# Reading an antibody interface on glutaredoxin

The target is a bacterial glutaredoxin, a small redox protein whose active site carries the C-P-Y-C motif found here at C11 to C14. The binder covers the loop from T8 to P12, the stretch from R32 to D36, the helix residues Q37 to K45, and the loop from Q50 to V52. This surface is mixed: L40 and I44 offer greasy contact on the helix, R41 and K45 add positive charge beside them, and D34 and D36 are acidic.

The binder is an antibody Fv. H: marks its heavy chain and L: its light chain; residues without a prefix belong to the target. Numbering runs sequentially along each chain. Structures and binding effects alike are computed, not measured, so even plausible ones remain predictions.

Target, glutaredoxin: MKAIIYSTAICPYCVRAKLLLDKRNVQYEEYRVDLDQGKLREMIKLTGRQTVPQIFIDDKYIGGFDELSEYDLDGGLG

Starting binder, the first parent sequence: VH: QVQLVQSGAEVKKPGSSVKVSCKVSGGSISDYFINWVRQAPGQGLEWMGRIITFVDKTNYAQKFQGRVTITADESTSTAYMELSSLRSEDTAVYYCARGGDLWPIDIWGQGTMVTVSS VL: DIQMTQSPSSLSASVGDRVTITCQASQDIYGYLNWYQHKPGKAPNLLISDASRLQTGVPSRFSGSGSGTHFTFTISSLQPEDIATYYCQHFDDDGVATFGQGTKLEIK

The predicted pose of the binder on its target:
Amino acid sequence: MKAIIYSTAICPYCVRAKLLLDKRNVQYEEYRVDLDQGKLREMIKLTGRQTVPQIFIDDKYIGGFDELSEYDLDGGLG
Amino acid sequence: QVQLVQSGAEVKKPGSSVKVSCKVSGGSISDYFINWVRQAPGQGLEWMGRIITFVDKTNYAQKFQGRVTITADESTSTAYMELSSLRSEDTAVYYCARGGDLWPIDIWGQGTMVTVSS
Amino acid sequence: DIQMTQSPSSLSASVGDRVTITCQASQDIYGYLNWYQHKPGKAPNLLISDASRLQTGVPSRFSGSGSGTHFTFTISSLQPEDIATYYCQHFDDDGVATFGQGTKLEIK
Repeated sequence: MKAIIYSTAICPYCVRAKLLLDKRNVQYEEYRVDLDQGKLREMIKLTGRQTVPQIFIDDKYIGGFDELSEYDLDGGLG
Repeated sequence: QVQLVQSGAEVKKPGSSVKVSCKVSGGSISDYFINWVRQAPGQGLEWMGRIITFVDKTNYAQKFQGRVTITADESTSTAYMELSSLRSEDTAVYYCARGGDLWPIDIWGQGTMVTVSS
Repeated sequence: DIQMTQSPSSLSASVGDRVTITCQASQDIYGYLNWYQHKPGKAPNLLISDASRLQTGVPSRFSGSGSGTHFTFTISSLQPEDIATYYCQHFDDDGVATFGQGTKLEIK
């Protein structure tokens, strides 16, 4: 199981999402959209959303922190 | 070096429309957020709306909803702002500017003076 | 709608003075606040992004801080070329921007 997270440095929910993934021992790759405009465009094209976090697990779009938290409550993160 | 070059000053009558252009040089407009911001004499900066060119999505300030239309033409690398039903209080300098959302507005056009008078 | 209120609306200071301008947001915007300098006859100029990130080429006498609803912008030692109107600005979750009303800075 591998996650991708789009984030910024100042995003509190991005921190919470990464802590949740760490707690579940889910490996993730982080794309800093505040440092890379190309990744910001990619996030918007893939999700239709302009906010962070945006999270994918095994190429499936999960959503933001609320959606990740619900996914975890349903047992999705193992 | 990316530059935003706007069309020239305009004088308009109340009730008419104005369409200001913003040409992107040194970059691709298809990669950008383009905002429109105005400043009336003696007033602060006022955001009017923006387009996210690469998903063709627009948002308008509530004050201008129904009067403003923002478009982009990727073939000419040019954004447009059209403001209809002009009033004297629409007299302002109009700026186009690149940036938005999680990326700050970092490049501004030179401004276009629009004067609305009878 | 998020409202941005700057204080003061105007101020006069001497060269070398420390200048502080505040921006109050009507709701929590975390750290997503930018500061601009606007001189008459010129386009606005970005100084600080995300509350505290100084832009490349901007003199180090400019700084910003804050989070949540309360933000400050500081010029540590005012220079003659800093005469301008300063604006805070925020984009909401839908990409709608709001500018503060501006702070006009003059030299005594």

## 1. F to Y at position H:54

Q: H:F54 sits in CDR-H2 and packs against R41, I44 and K45 on the target's helix. What happens when a mutation gives its ring a hydroxyl group?

A: The predicted effect is neutral, and the parent sequence stays. H:Y54 keeps all three contacts, although H:F33 nearby loses its contact with L40. Tyrosine probably substitutes well because it retains the aromatic ring.

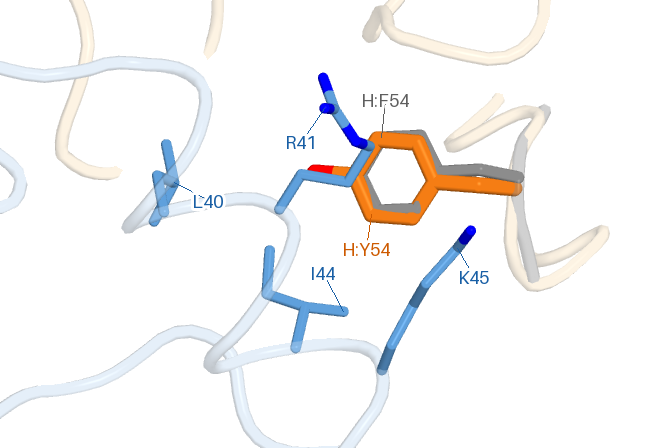
Close-up of F to Y at position H:54, with the old side chain gray, the new one orange and target residues L40, R41, I44 and K45 blue. Throughout, dashed lines are the polar contacts of just the one model drawn; the description keeps to bonds found in a majority of the models.

## 2. F to A at position H:54

Q: The same phenylalanine, resting on R41, I44 and K45, now becomes alanine. How does the interface respond to losing the ring?

A: The modelled interface deteriorates sharply, so the mutation is dropped. The model offers no reliable placement for this variant, and new contacts cannot be read. The likely reason is size: alanine is too small to replace the surface that an aromatic ring provides.

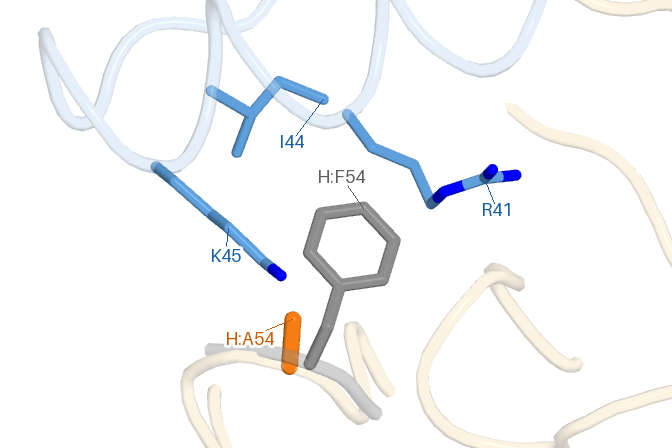
Close-up of F to A at position H:54, laid onto the earlier design's pose, with target residues R41, I44 and K45.

## 3. G to V at position L:31

Q: L:G31, in CDR-L1, has no side chain and only grazes the target's I10. Does a branched, greasy side chain help here?

A: No, the predicted effect is negative, and the glycine is kept. The variant's pose is too uncertain to show what V31 touches. Valine's extra bulk may be hard to fit at this spot, but the contacts do not settle the matter.

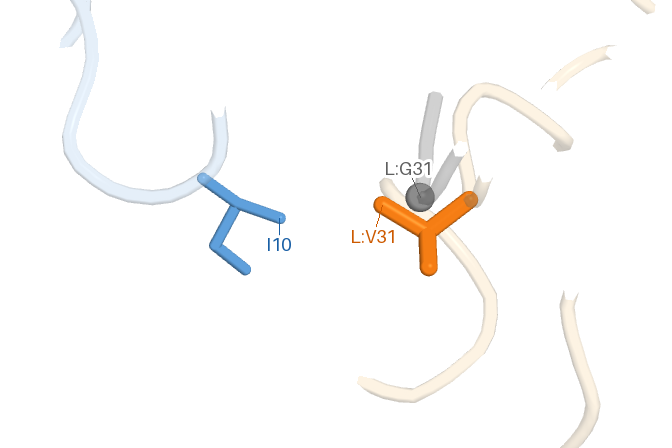
Close-up of G to V at position L:31, with target residue I10.

## 4. Y to W at position L:30

Q: Next to that glycine, L:Y30 packs against the target's P12. What does a larger aromatic side chain do?

A: The modelled interface neither improves nor deteriorates noticeably, and the parent sequence is unchanged. L:W30 still packs on P12 and also reaches Y13. Tryptophan's greater size plausibly explains the added contact, yet that contact brings no clear predicted gain.

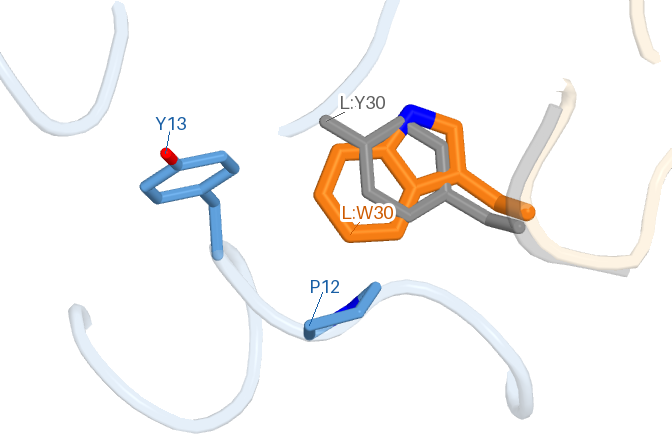
Close-up of Y to W at position L:30, with target residues P12 and Y13.

## 5. F to W at position H:33

Q: H:F33, in CDR-H1, packs against L40 and I44, the greasy part of the target's helix. Can this position take a bigger aromatic group?

A: The predicted effect is strongly negative, and phenylalanine remains. No trustworthy arrangement emerges for the variant. Since tryptophan is also aromatic and largely nonpolar, its larger size is the likelier problem.

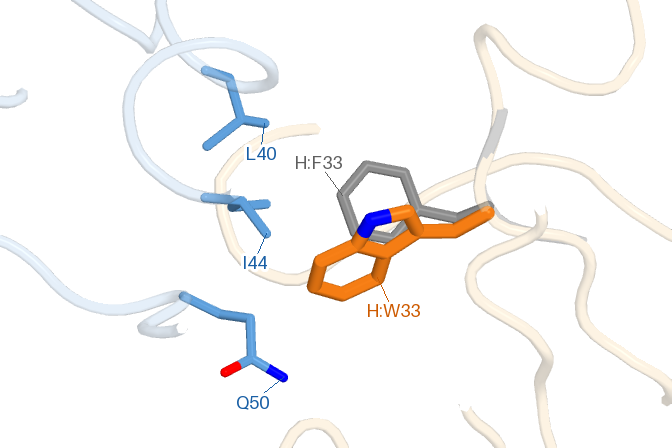
Close-up of F to W at position H:33, laid onto the earlier design's pose, with target residues L40, I44 and Q50.

## 6. W to S at position H:103

Q: H:W103, in CDR-H3, lies against D34, L35, D36 and Q37 of the target. What follows when serine takes its place?

A: The modelled interface deteriorates by a wide margin, and the mutation is not carried forward. The model cannot place the variant with confidence. Serine is small and polar, so it probably cannot supply the broad contact surface of tryptophan.

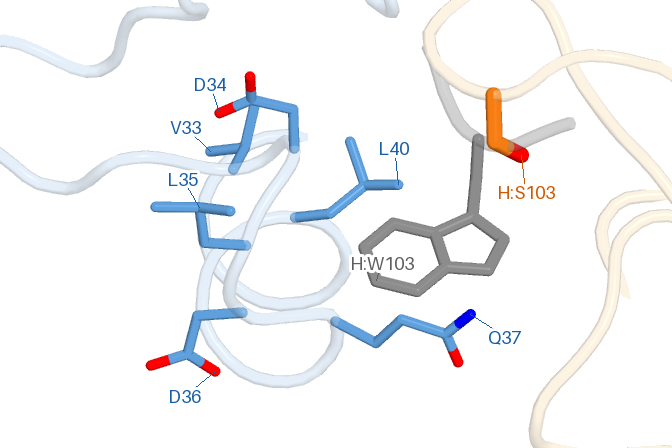
Close-up of W to S at position H:103, with target residues V33, D34, L35, D36, Q37 and L40.

## 7. L to M at position H:102

Q: Beside that tryptophan, H:L102 touches T8, V33, L40, T51 and V52, linking several separate parts of the target. Is methionine, another greasy residue, an adequate stand-in?

A: Far from it: the predicted effect is heavily negative, and leucine stays. The variant's contacts cannot be read with any certainty. Both residues are hydrophobic, so greasiness alone does not explain the loss; methionine's longer, unbranched shape may suit this site poorly.

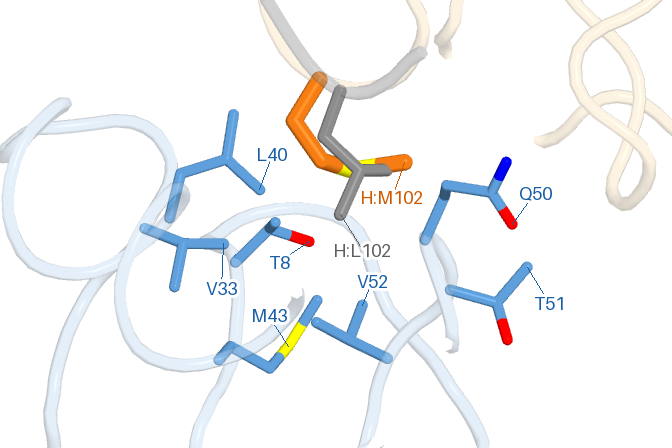
Close-up of L to M at position H:102, with target residues T8, V33, L40, M43, Q50, T51 and V52.

## 8. D to E at position H:31

Q: H:D31, in CDR-H1, packs on the target's R41 and forms a salt bridge with it. What changes when the acid gains one more carbon in its side chain?

A: The modelled interface improves, and this variant becomes the new parent sequence. H:E31 still packs on R41 and now has a backbone hydrogen bond to it, while the salt bridge no longer appears. Elsewhere, H:D101 gains a hydrogen bond to Q50. Keeping a negative charge near a positive arginine is sensible chemistry, but the contacts do not show why glutamate does better than aspartate.

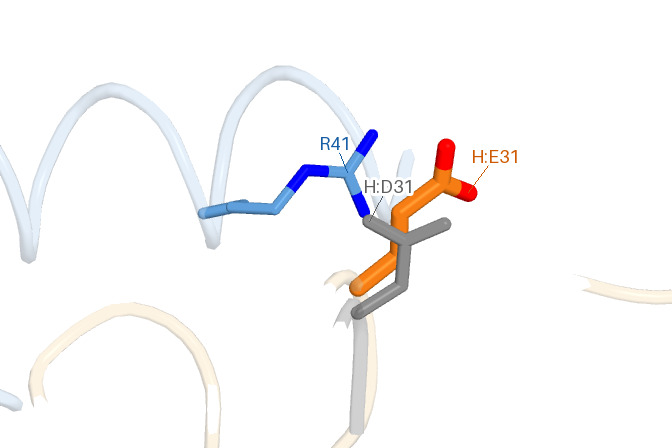
Close-up of D to E at position H:31, with target residue R41.

## 9. W to R at position H:103

Q: In the new parent sequence, H:W103 still packs on D34, L35, D36 and Q37. Two of these are acidic. Does a positively charged side chain exploit them?

A: The predicted effect is strongly negative, so tryptophan is retained. H:R103 does find partners: its side chain hydrogen-bonds to Q37 and to the backbone of D34, and it packs on D34, Q37 and L40. Meanwhile the backbone hydrogen bond of H:E31 moves from R41 to Q37, and L:R53 loses its hydrogen bond to the backbone of D34. The new polar contacts probably do not make up for the lost aromatic surface.

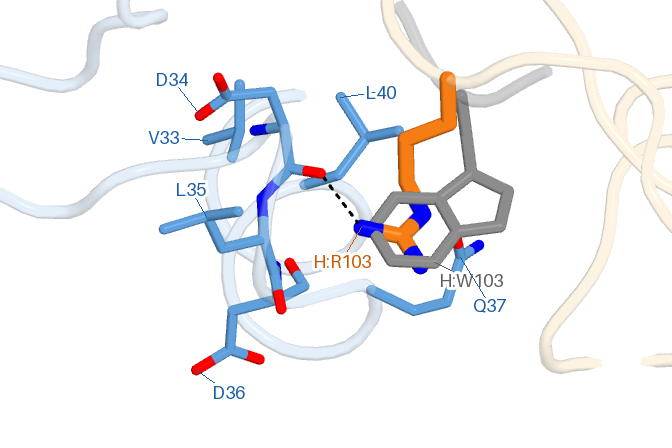
Close-up of W to R at position H:103, with target residues V33, D34, L35, D36, Q37 and L40.

## 10. W to H at position H:103

Q: Histidine also has an aromatic ring, though a smaller and more polar one. Can it take over from H:W103 against D34, L35, D36 and Q37?

A: The modelled interface again deteriorates greatly, and the parent sequence stands. No dependable pose is available for the variant. An aromatic ring by itself seems insufficient here; tryptophan's larger, less polar surface is the likely difference.

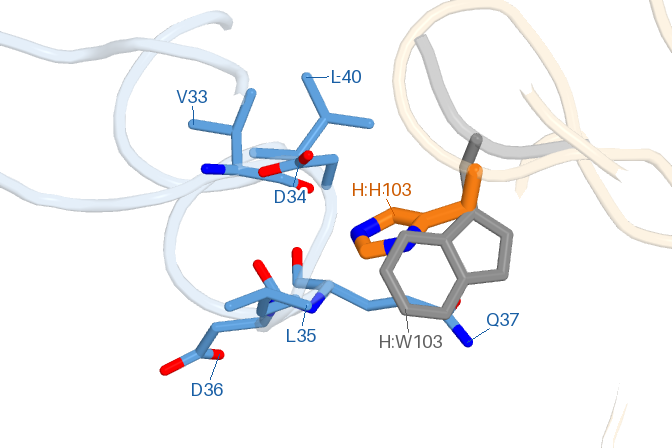
Close-up of W to H at position H:103, laid onto the earlier design's pose, with target residues V33, D34, L35, D36, Q37 and L40.

## 11. Y to V at position L:30

Q: In the current parent sequence, L:Y30 makes only marginal contact with the target's P12. What does a small, greasy side chain do in its place?

A: The predicted effect is positive, and the variant becomes the parent sequence. L:V30 packs properly on P12. A compact nonpolar side chain plausibly suits the nonpolar surface of a proline.

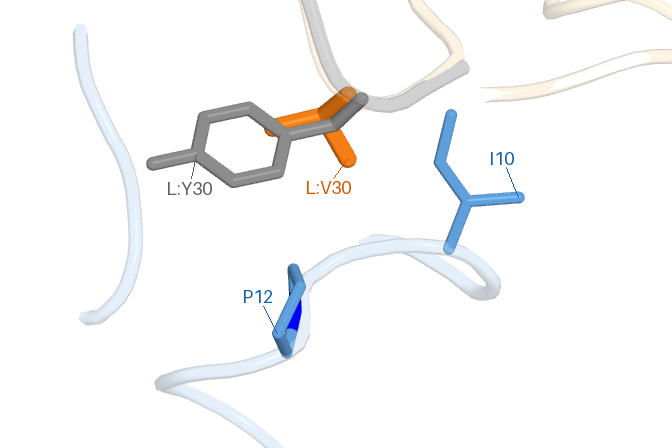
Close-up of Y to V at position L:30, with target residues I10 and P12.

## 12. Y to E at position H:32

Q: H:Y32, in CDR-H1, has just a passing contact with the target's Q37. What if it becomes a negatively charged glutamate?

A: The modelled interface stays about level, and the mutation is not adopted. H:E32 has no lasting contact with the target. Around it, H:E31 gains a salt bridge with K45, while L:R53 stops packing on D34. The original side chain touches so little that replacing it probably costs little.

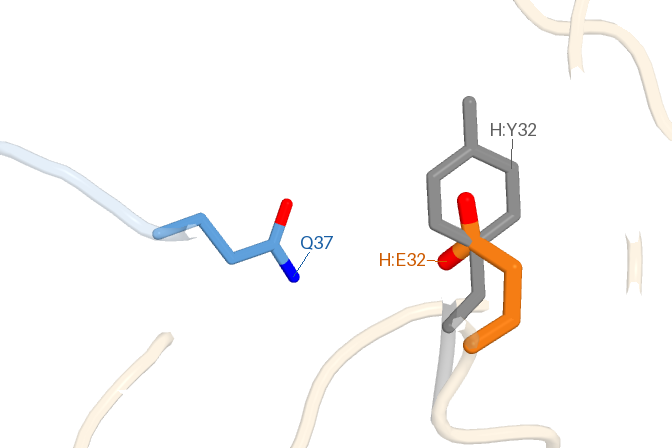
Close-up of Y to E at position H:32, with target residue Q37.

## 13. D to H at position L:93

Q: L:D93, in CDR-L3, packs on the target's T51. How does the interface take the exchange of this acid for an aromatic ring?

A: Badly: the predicted effect is negative and large, so aspartate remains. The variant has no pose worth interpreting. Loss of the negative charge may contribute, but a single contact with T51 does not explain so large a drop.

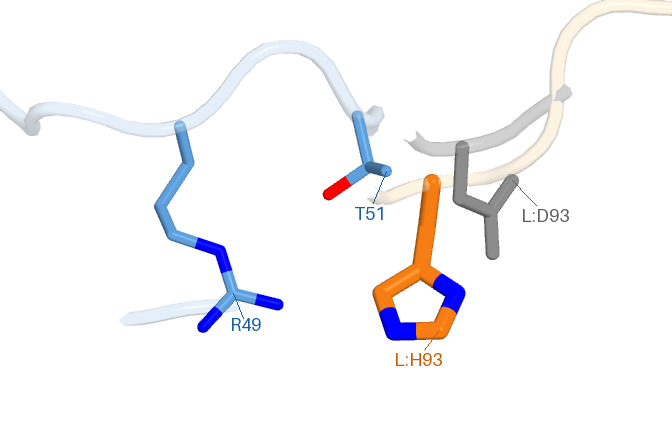
Close-up of D to H at position L:93, with target residues R49 and T51.

## 14. L to P at position H:102

Q: H:L102 still bridges T8, V33, L40, T51 and V52. Can proline, compact and rigid, fill the same place?

A: The modelled interface deteriorates severely, and leucine is kept. Once more the model gives no firm placement. Proline is nonpolar too, but its smaller side chain is closed into a ring with the backbone, so it probably cannot reproduce leucine's fit.

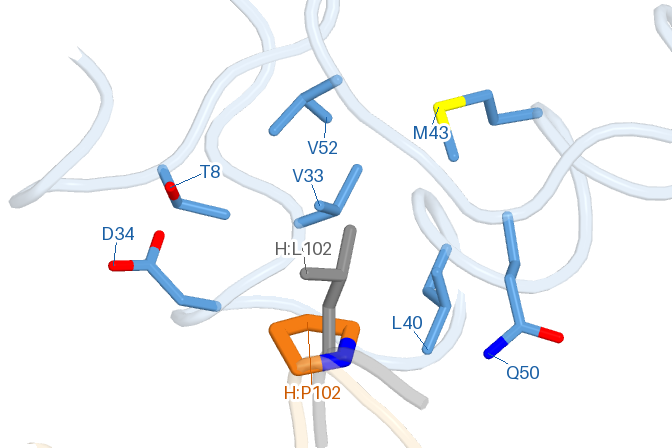
Close-up of L to P at position H:102, with target residues T8, V33, D34, L40, M43, Q50 and V52.

## 15. V to I at position L:30

Q: L:V30 now packs on the target's P12. Does one more carbon add anything?

A: The predicted effect is close to nil, and valine stays in the parent sequence. L:I30 packs on P12 just as valine does. The two side chains are similar in size and greasiness, which probably accounts for the tie.

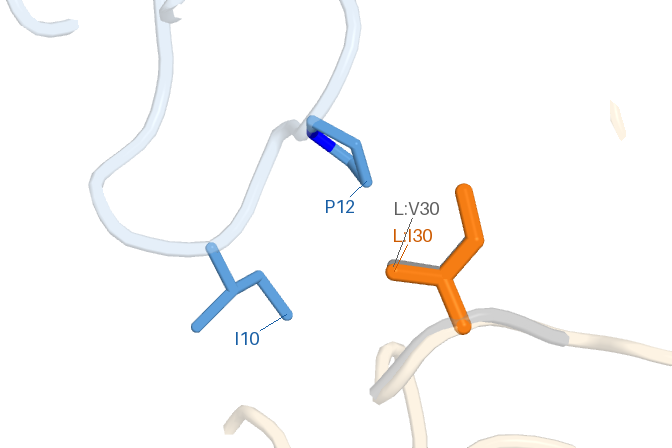
Close-up of V to I at position L:30, with target residues I10 and P12.

## The overall best design

The best design carries two mutations, D to E at position H:31 and Y to V at position L:30. Its modelled interface is far better than that of the starting binder.

Best binder: VH: QVQLVQSGAEVKKPGSSVKVSCKVSGGSISEYFINWVRQAPGQGLEWMGRIITFVDKTNYAQKFQGRVTITADESTSTAYMELSSLRSEDTAVYYCARGGDLWPIDIWGQGTMVTVSS VL: DIQMTQSPSSLSASVGDRVTITCQASQDIVGYLNWYQHKPGKAPNLLISDASRLQTGVPSRFSGSGSGTHFTFTISSLQPEDIATYYCQHFDDDGVATFGQGTKLEIK

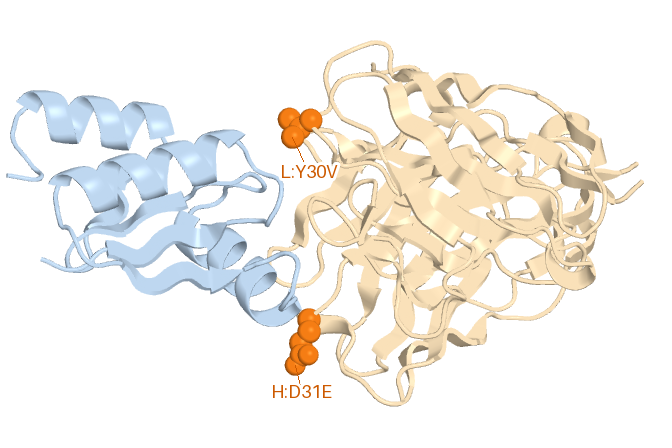
The whole final complex, with the target pale blue, the binder pale orange and the side chains that differ from the start shown as orange spheres.

## What this target wants from a binder

The predictions favor a greasy, well-fitted core. At H:102, leucine reaches T8, V33, L40, T51 and V52, and neither methionine nor proline replaces it. At H:103, tryptophan covers D34 to Q37; serine, arginine and histidine all fail by a wide margin in the model, so small or polar substitutes are best avoided, even beside acidic residues.

Against the helix, an aromatic ring is favored at H:54, where phenylalanine and tyrosine are nearly equal and alanine is poor. H:33 favors phenylalanine over the bulkier tryptophan. At H:31 an acid sits well near R41, with glutamate predicted to beat aspartate for reasons the contacts leave open.

On the light chain, L:30 favors a compact greasy residue against P12, with valine and isoleucine about equal. Glycine at L:31 and aspartate at L:93 are best left alone, though only one replacement is tried at each and the causes are unclear. H:32 tolerates change but offers no evident gain.

Other contacts are only observed, not tested by mutation. They include the hydrogen bonds from H:K57 and H:D101 to Q50, the hydrogen bond from L:Y32 to T8, and the salt bridge between L:R53 and D34. Keeping them is a reasonable default. L:D50 packs on I10 but lies near D34, which has the same charge, so its net value remains an open question.